# Mutating a minibinder against ArdR

The target is the antirestriction protein ArdR from Pseudomonas.

Target sequence: MQHSISDLRMIAREWRKKNEEQTGGIVCIWERSAFCWKNELRDPNHERPGVYAVLEDGQVFIAEGGDYSNGAKQWVEVAPAANKNPA

Starting binder: PLNPADSSDRLSFLLDAIADLRAGKLSERNRRELVRQGKAYLRDSPGGPGKIRRLVRSAVAAAERQ

The predicted pose of the binder on its target:
């Protein structure tokens, strides 16, 4: 299933609107569902490969490497910060 | 300080509590927290790795029987 960066950013924005106390960090998304938040980009082995992480500025990472049983090996950037307006 | 909304902080608590349970050193308060937080983890973390999910499930069951 394809996931556009636009969609991921929208899902994360909606989560943050409902959870205003959690600022910064990353919103984690699995199969179009935002399911958790962390205060920074960390602990890839706490997530299975294919989980997306979306930062407050729109930067997007994916959990990569490893396997579903043991979790991922690293966060890999798949989209830069969303700075289209300032540029 | 620990942020209870931060998923990495909550999983770290669970893993530490599971180690204490296996060592026979888990306090009654932390046994209750292991059960409560472990059940929440299993319900709320579809992105979690399979080994961690199985470990948490097994530990919650063990903690409930003590």
């Amino acid at each position: 299933m394809q996931h556009s960066i636009s969609d991921l950013r929208m899902i994360a924005r909606e989560w943050r609107k409902k959870n205003e106390e959690q600022t910064g960090g990353i919103v984690c998304i699995w199969e179009r569902s935002a399911f958790c938040w962390k205060n920074e980009l960390r602990d890839p082995n706490h997530e299975r490969p294919g989980v997306y992480a979306v930062l407050e500025d729109g930067q997007v990472f994916i959990a990569e490497g490893g396997d579903y049983s043991n979790g991922a090996k690293q966060w890999v950037e798949v989209a830069p910060a969303a700075n289209k307006n300032p540029a | 300080p620990l942020n209870p909304a931060d998923s990495s902080d909550r999983l770290s608590f669970l893993l530490d509590a599971i180690a204490d349970l296996r060592a026979g050193k888990l306090s009654e308060r932390n046994r209750r927290e292991l059960v409560r937080q472990g059940k929440a983890y299993l319900r709320d973390s579809p992105g979690g790795p399979g080994k961690i999910r199985r470990l948490v499930r097994s530990a919650v069951a063990a903690a409930e029987r003590q």

All structures and binding effects here are computed, and confirming them would take experiments.

## The binder's first helix and loops

Does the Asp6→Pro candidate hold onto the target as well as the starting design?

Prediction: No, it holds on less well. Binder Asp6, just before the first helix, rests against target Trp37, Lys38 and Asn39, hydrogen-bonds to the Asn39 backbone and forms a salt bridge with Arg42. Proline's side chain can make neither polar link, which may explain why no reliable pose emerges. The starting design stays.

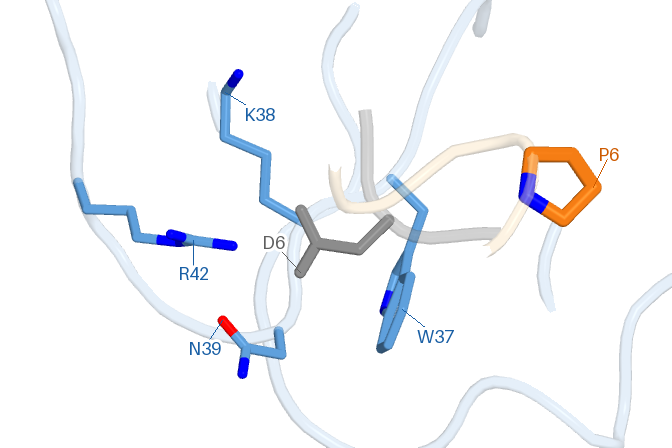
Asp6→Pro laid onto the earlier pose, with the old side chain gray, the new one orange, and target Trp37, Lys38, Asn39 and Arg42 blue. The close-ups each come from a single predicted structure, whose polar contacts are dashed; the text goes by what most predictions agree on, which may be fewer bonds.

What happens to binding with Asp9→Glu?

Prediction: Binding stays about the same. Asp9, in the binder's first helix, forms a salt bridge with target Arg42, whereas the longer glutamate only grazes it. That bridge therefore seems to contribute little. The mutation is not kept.

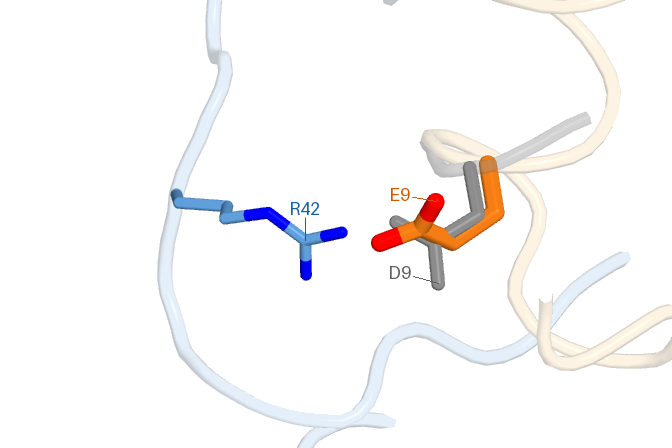
Asp9→Glu beside target Arg42.

Does Gly47→Pro help or harm binding?

Prediction: It harms binding greatly and is dropped. Binder Gly47 lies in the loop before the third helix and shares a backbone hydrogen bond with target Arg48. The candidate cannot be placed with confidence, perhaps because proline restricts the loop's shape and has no backbone NH to donate.

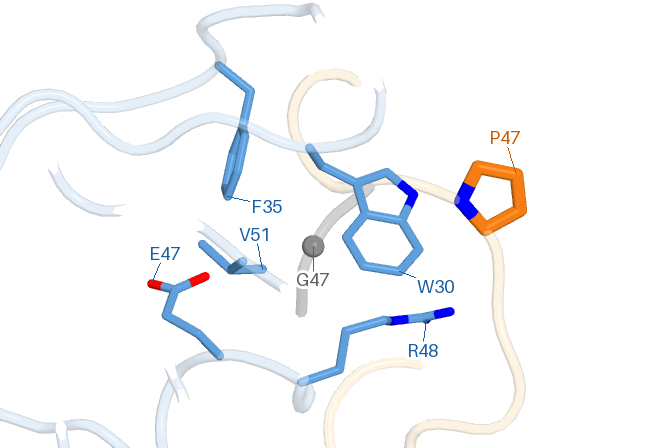
Gly47→Pro laid onto the earlier pose, with target Trp30, Phe35, Glu47, Arg48 and Val51.

Is the candidate with Pro4→Leu and Ala5→Ser tighter or looser than the best design so far?

Prediction: Neither; affinity is about equal. In the binder's opening loop, position 4 makes no lasting target contact as proline or leucine, and Ser5 leans on target Gln22 as alanine does. Neither mutation is kept.

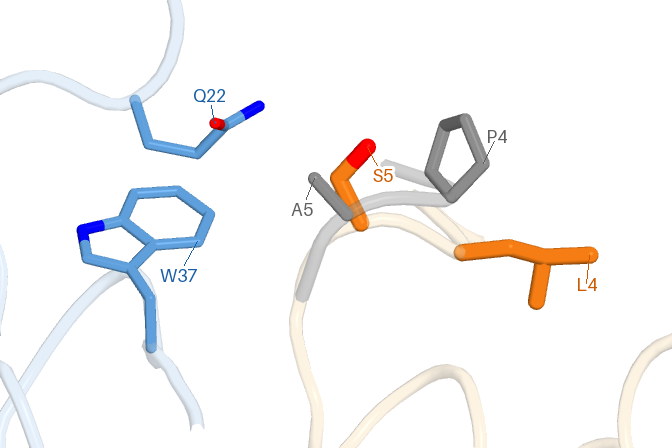
Pro4→Leu and Ala5→Ser, with target Gln22 and Trp37.

Does the binder hold on as well with Leu11→Phe?

Prediction: No, its hold weakens. Both side chains reach from the binder's first helix to target His46, so the contacts do not explain the loss. The larger, rigid ring may simply fit less well. Leu11 stays.

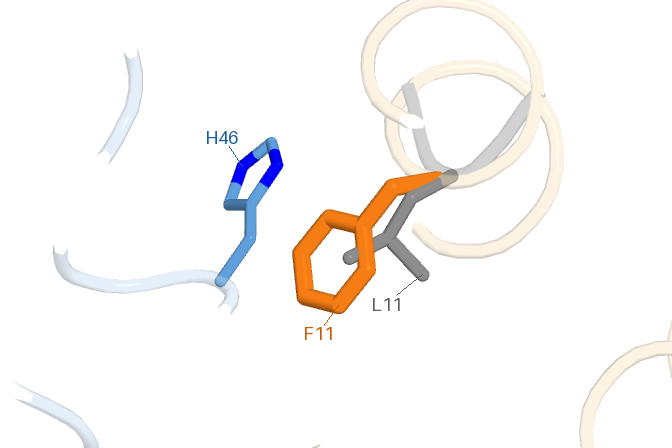
Leu11→Phe beside target His46.

How does binding respond to Asp6→Ile?

Prediction: It decreases sharply, and the mutation is discarded. No dependable pose is found. Isoleucine is branched and nonpolar, so the likely cost is aspartate's salt bridge to target Arg42 and its hydrogen bond to the target's Asn39 backbone.

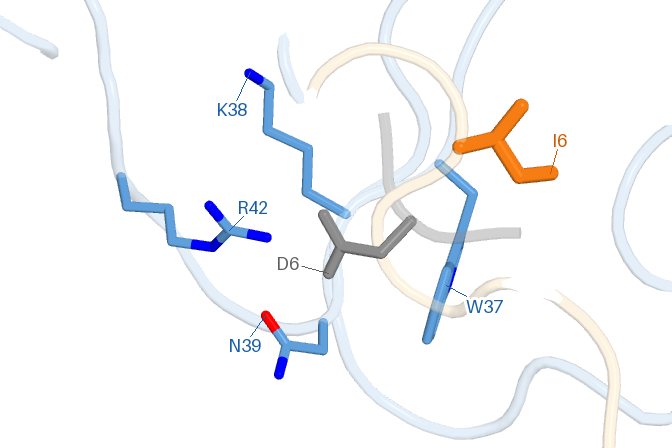
Asp6→Ile with target Trp37, Lys38, Asn39 and Arg42.

Put plainly, does Asp6→Glu help or harm?

Prediction: It harms binding. Glutamate keeps the charge but makes no steady target contact. Binder Ala5 also leaves target Gln22, and binder Ser7 loses its backbone pairing with target Trp37 and its hydrogen bond to Lys38. The site appears to need aspartate's shorter reach, and Asp6 stays.

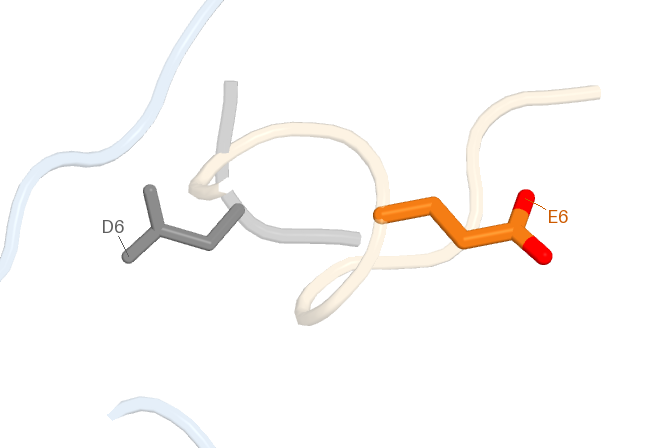
Asp6→Glu with the old binder laid onto the new pose and no target residue close enough to draw.

Does Ser8→Trp make a tighter or a looser binder?

Prediction: Much looser, so it is dropped. Ser8, in the binder's first helix, hydrogen-bonds to target Lys38 and Asp43. Tryptophan leaves the pose uncertain, probably because a bulky ring cannot replace a small hydroxyl among these charged side chains.

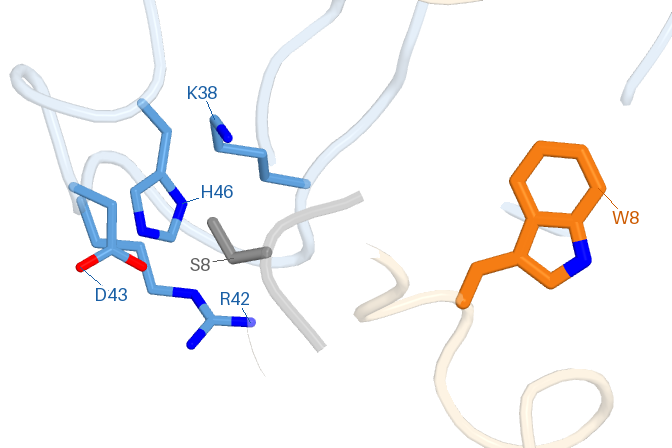
Ser8→Trp laid onto the earlier pose, with target Lys38, Arg42, Asp43 and His46.

With Ser7→Glu and Gly48→Ala together, does the binder hold on as well as before?

Prediction: No, far less well, and both are discarded. Binder Ser7 touches target Cys36 and hydrogen-bonds to Lys38 and the Trp37 backbone, while the backbone of binder Gly48 bonds to target Arg48. The candidate has no trustworthy pose. Either larger residue could disturb these close contacts, but their effects cannot be separated.

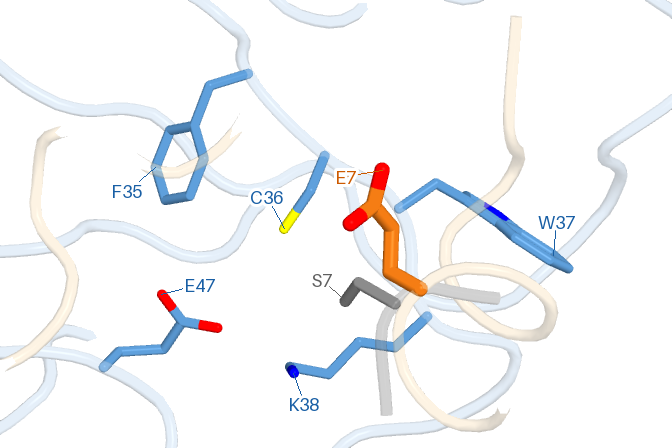
Ser7→Glu laid onto the earlier pose, with target Phe35, Cys36, Trp37, Lys38 and Glu47.

What happens to binding when Asp9→Arg and Leu11→Asn are introduced?

Prediction: It stays roughly put. Binder Arg9 only brushes target Arg42, giving up the salt bridge, while binder Asn11 stays against target His46 and adds a hydrogen bond to it. Among other shifts, binder Gly48 loses its bond to target Arg48, and binder Arg53 moves away from that like charge. Gains and losses may cancel. Neither mutation is kept.

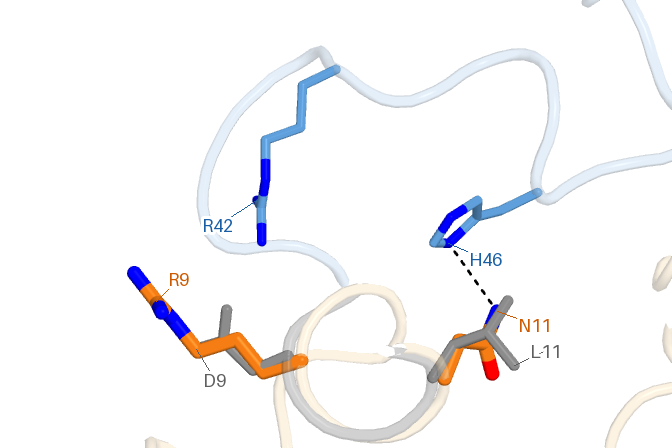
Asp9→Arg and Leu11→Asn, with target Arg42 and His46.

Is Leu11→Glu a help or a harm to binding?

Prediction: A serious harm, so Leu11 remains. Leucine lies against target His46, but with glutamate the binder finds no convincing pose. One possible cause is a new negative charge near target Glu47.

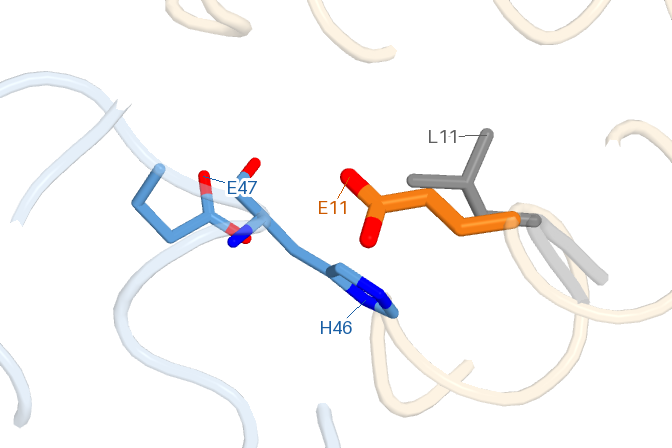
Leu11→Glu laid onto the earlier pose, with target His46 and Glu47.

## The binder's loops and the start of its third helix

Compared with the best design so far, is the candidate with Asp6→Met and Lys51→Phe tighter or looser?

Prediction: Far looser, and both are dropped. No pose is reliable. Methionine removes the carboxylate that engages target Asn39 and Arg42. Lys51, in the binder's third helix, touches target Ser69 and Asn70, and phenylalanine cannot reproduce its side-chain hydrogen bond to Asn70. Earlier results make position 6 a suspect, though either mutation may contribute.

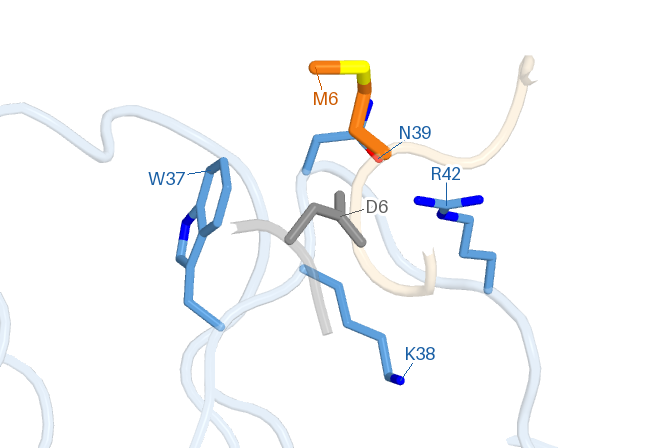
Asp6→Met laid onto the earlier pose, with target Trp37, Lys38, Asn39 and Arg42.

Does the Gly47→Ala candidate still hold onto the target as well?

Prediction: Yes, and even better. Binder Ala47 keeps the backbone hydrogen bond with target Arg48 and settles against target Trp30 and Phe35, although binder Pro46 loses touch with Trp30. The added methyl group probably covers aromatic surface that glycine cannot. This candidate becomes the best design so far.

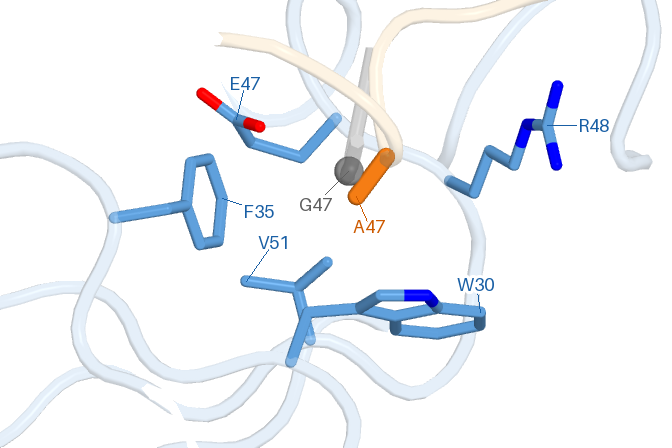
Gly47→Ala with target Trp30, Phe35, Glu47, Arg48 and Val51.

What does adding Ser45→His do to binding?

Prediction: Binding increases. Ser45, in the same binder loop, has no lasting target contact. Histidine reaches target Phe35 and Cys36 and hydrogen-bonds to Glu47, while binder Pro46 gains a backbone bond to target Arg48. A ring with polar nitrogens seems well suited to this partly nonpolar, partly charged patch. His45 is carried forward with Ala47.

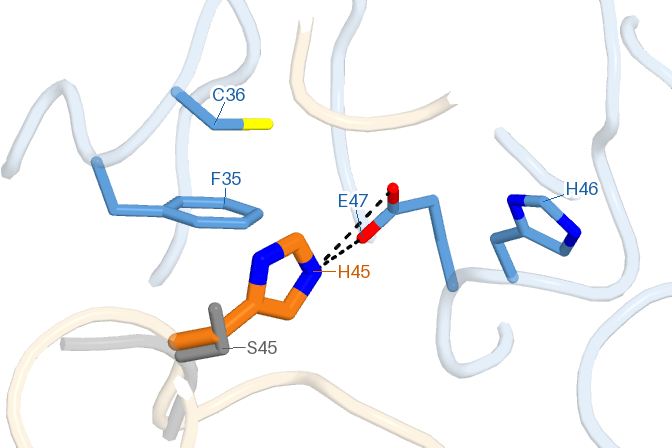
Ser45→His with target Phe35, Cys36, His46 and Glu47.

Do Asp6→Glu and Ala47→Lys together help or harm?

Prediction: They harm binding severely and are not kept. The binder can no longer be placed reliably. Glu6 alone already disrupts contacts around target Trp37 in the starting design, and a long, charged lysine may fit poorly where alanine meets target Trp30 and Phe35. Lysine's own share is unknown.

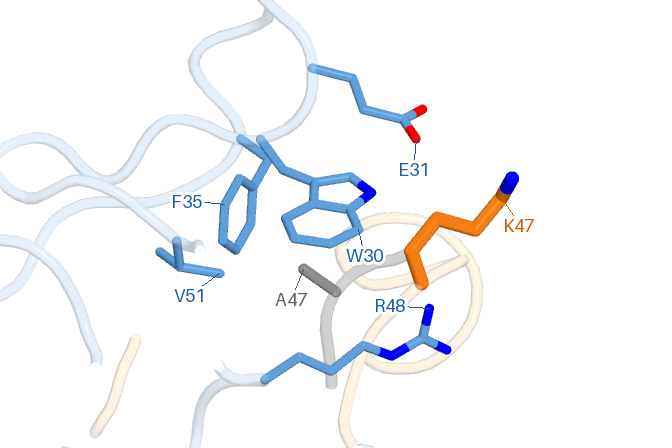
Ala47→Lys laid onto the earlier pose, with target Trp30, Glu31, Phe35, Arg48 and Val51.

Is binding tighter or looser with Ser7→Leu and Gly50→Asn?

Prediction: Much looser, so both are discarded. Binder Leu7 keeps its backbone pairing with target Trp37 but lacks serine's side-chain bonds to Trp37 and Lys38. In the third helix, binder Asn50 gains a hydrogen bond to target Arg48 and keeps glycine's backbone bond to Tyr68, but loses the one to Ser69. Binder Pro46 also lets go of target Phe35 and Arg48. Either mutation could be responsible.

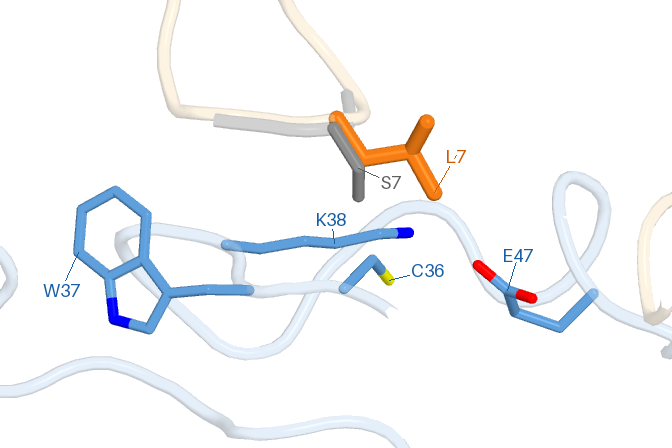
Ser7→Leu with target Cys36, Trp37, Lys38 and Glu47.

## The binder's second helix and loops

Does the binder keep its hold with Asp44→Glu?

Prediction: No, it holds on far less well, and Asp44 stays. This residue ends the binder's second helix and only skims target Phe35, yet lengthening it by one carbon leaves no credible pose. The contacts do not account for so large a loss.

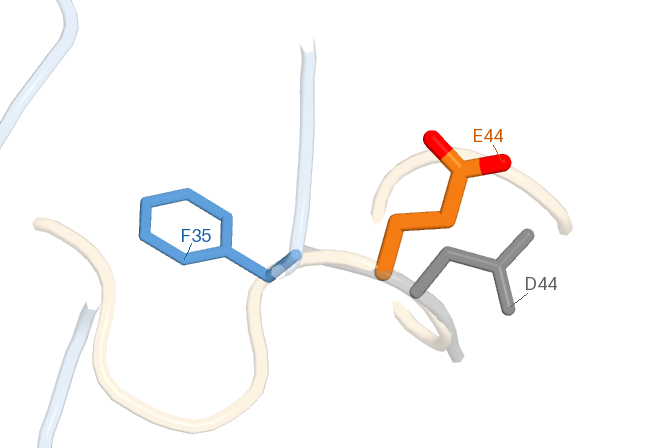
Asp44→Glu laid onto the earlier pose, with target Phe35.

What happens to binding with Ala5→Arg and Pro46→Leu?

Prediction: It increases. Binder Ala5 touches target Gln22 and Trp37, whereas arginine stays against Gln22 and hydrogen-bonds to both it and Asn19. Binder Leu46 keeps the backbone bond to target Arg48 but gives up proline's contact with Phe35. Binder Ser8 and Ala47 gain contact with target Arg42 and Arg48, respectively, while binder Gly50 loses its bond to target Ser69. Arginine's new bonds are a plausible cause, but neither mutation is tested alone. Both are carried forward.

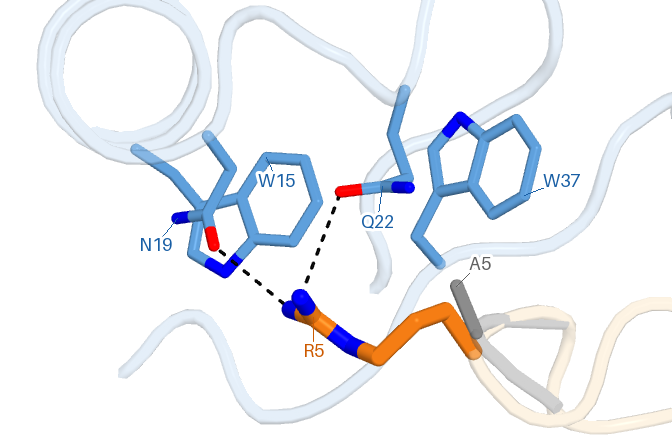
Ala5→Arg with target Trp15, Asn19, Gln22 and Trp37.

Does Asp6→Val help or harm the best design so far?

Prediction: It harms binding greatly and is dropped. Binder Val6 touches target Gln22 and Trp37, without aspartate's links to Asn39 and Arg42, and binder Arg5 loses its bonds to target Asn19 and Gln22. New contacts from binder Ser8 to target Trp37 and binder Ile52 to target His46 suggest that the binder shifts without its aspartate.

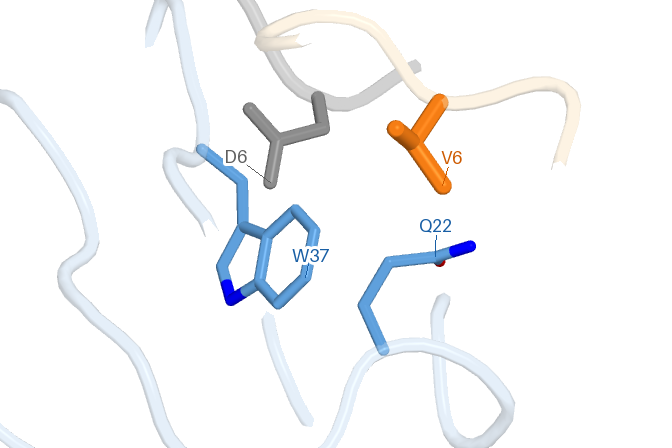
Asp6→Val with the old binder laid onto the new pose, beside target Gln22 and Trp37.

## The whole interface

The best design overall carries Ala5→Arg, Ser45→His, Pro46→Leu and Gly47→Ala. It is predicted to bind far better than the starting design, with a confidently modelled interface.

Final binder: PLNPRDSSDRLSFLLDAIADLRAGKLSERNRRELVRQGKAYLRDHLAGPGKIRRLVRSAVAAAERQ

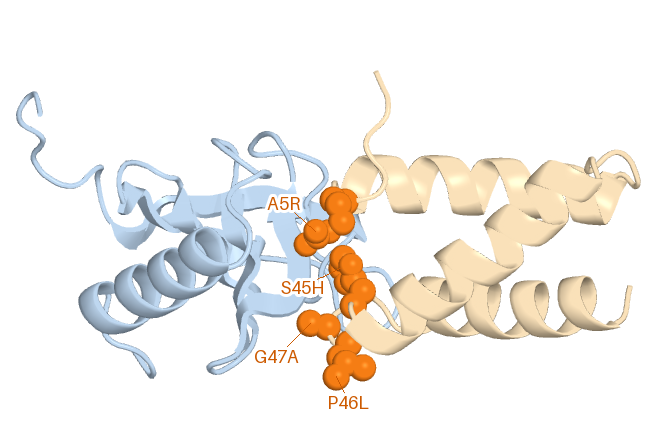
The final complex, with the target pale blue, the binder pale orange and side chains that differ from the start as orange spheres.

What does this target want from a binder?

The predictions favor two areas of contact. The first is polar: binder Asp6, Ser7 and Ser8 use short side chains to bond with target Trp37, Lys38, Asn39, Arg42 and Asp43. Aspartate at position 6 is the clearest preference, since every candidate replacing it fares worse, even with glutamate. Nearby, binder Arg5 reaches target Asn19 and Gln22 and is favored in combination with Leu46. Binder positions 4 and 9 look tolerant, and position 11 accepts leucine, or asparagine alongside Arg9.

The second runs from binder position 45 to 51. Here the predictions favor histidine at 45, against target Phe35, Cys36 and Glu47, and a small nonpolar alanine at 47, against target Trp30 and Phe35. Both add contact while preserving backbone bonds to target Arg48, Tyr68 and Ser69.

The predictions argue against tryptophan at binder position 8, phenylalanine or glutamate at 11, glutamate at 44 and proline at 47. Larger residues at 7, 48 and 50, lysine at 47 and phenylalanine at 51 also call for caution, though each appears only alongside another mutation.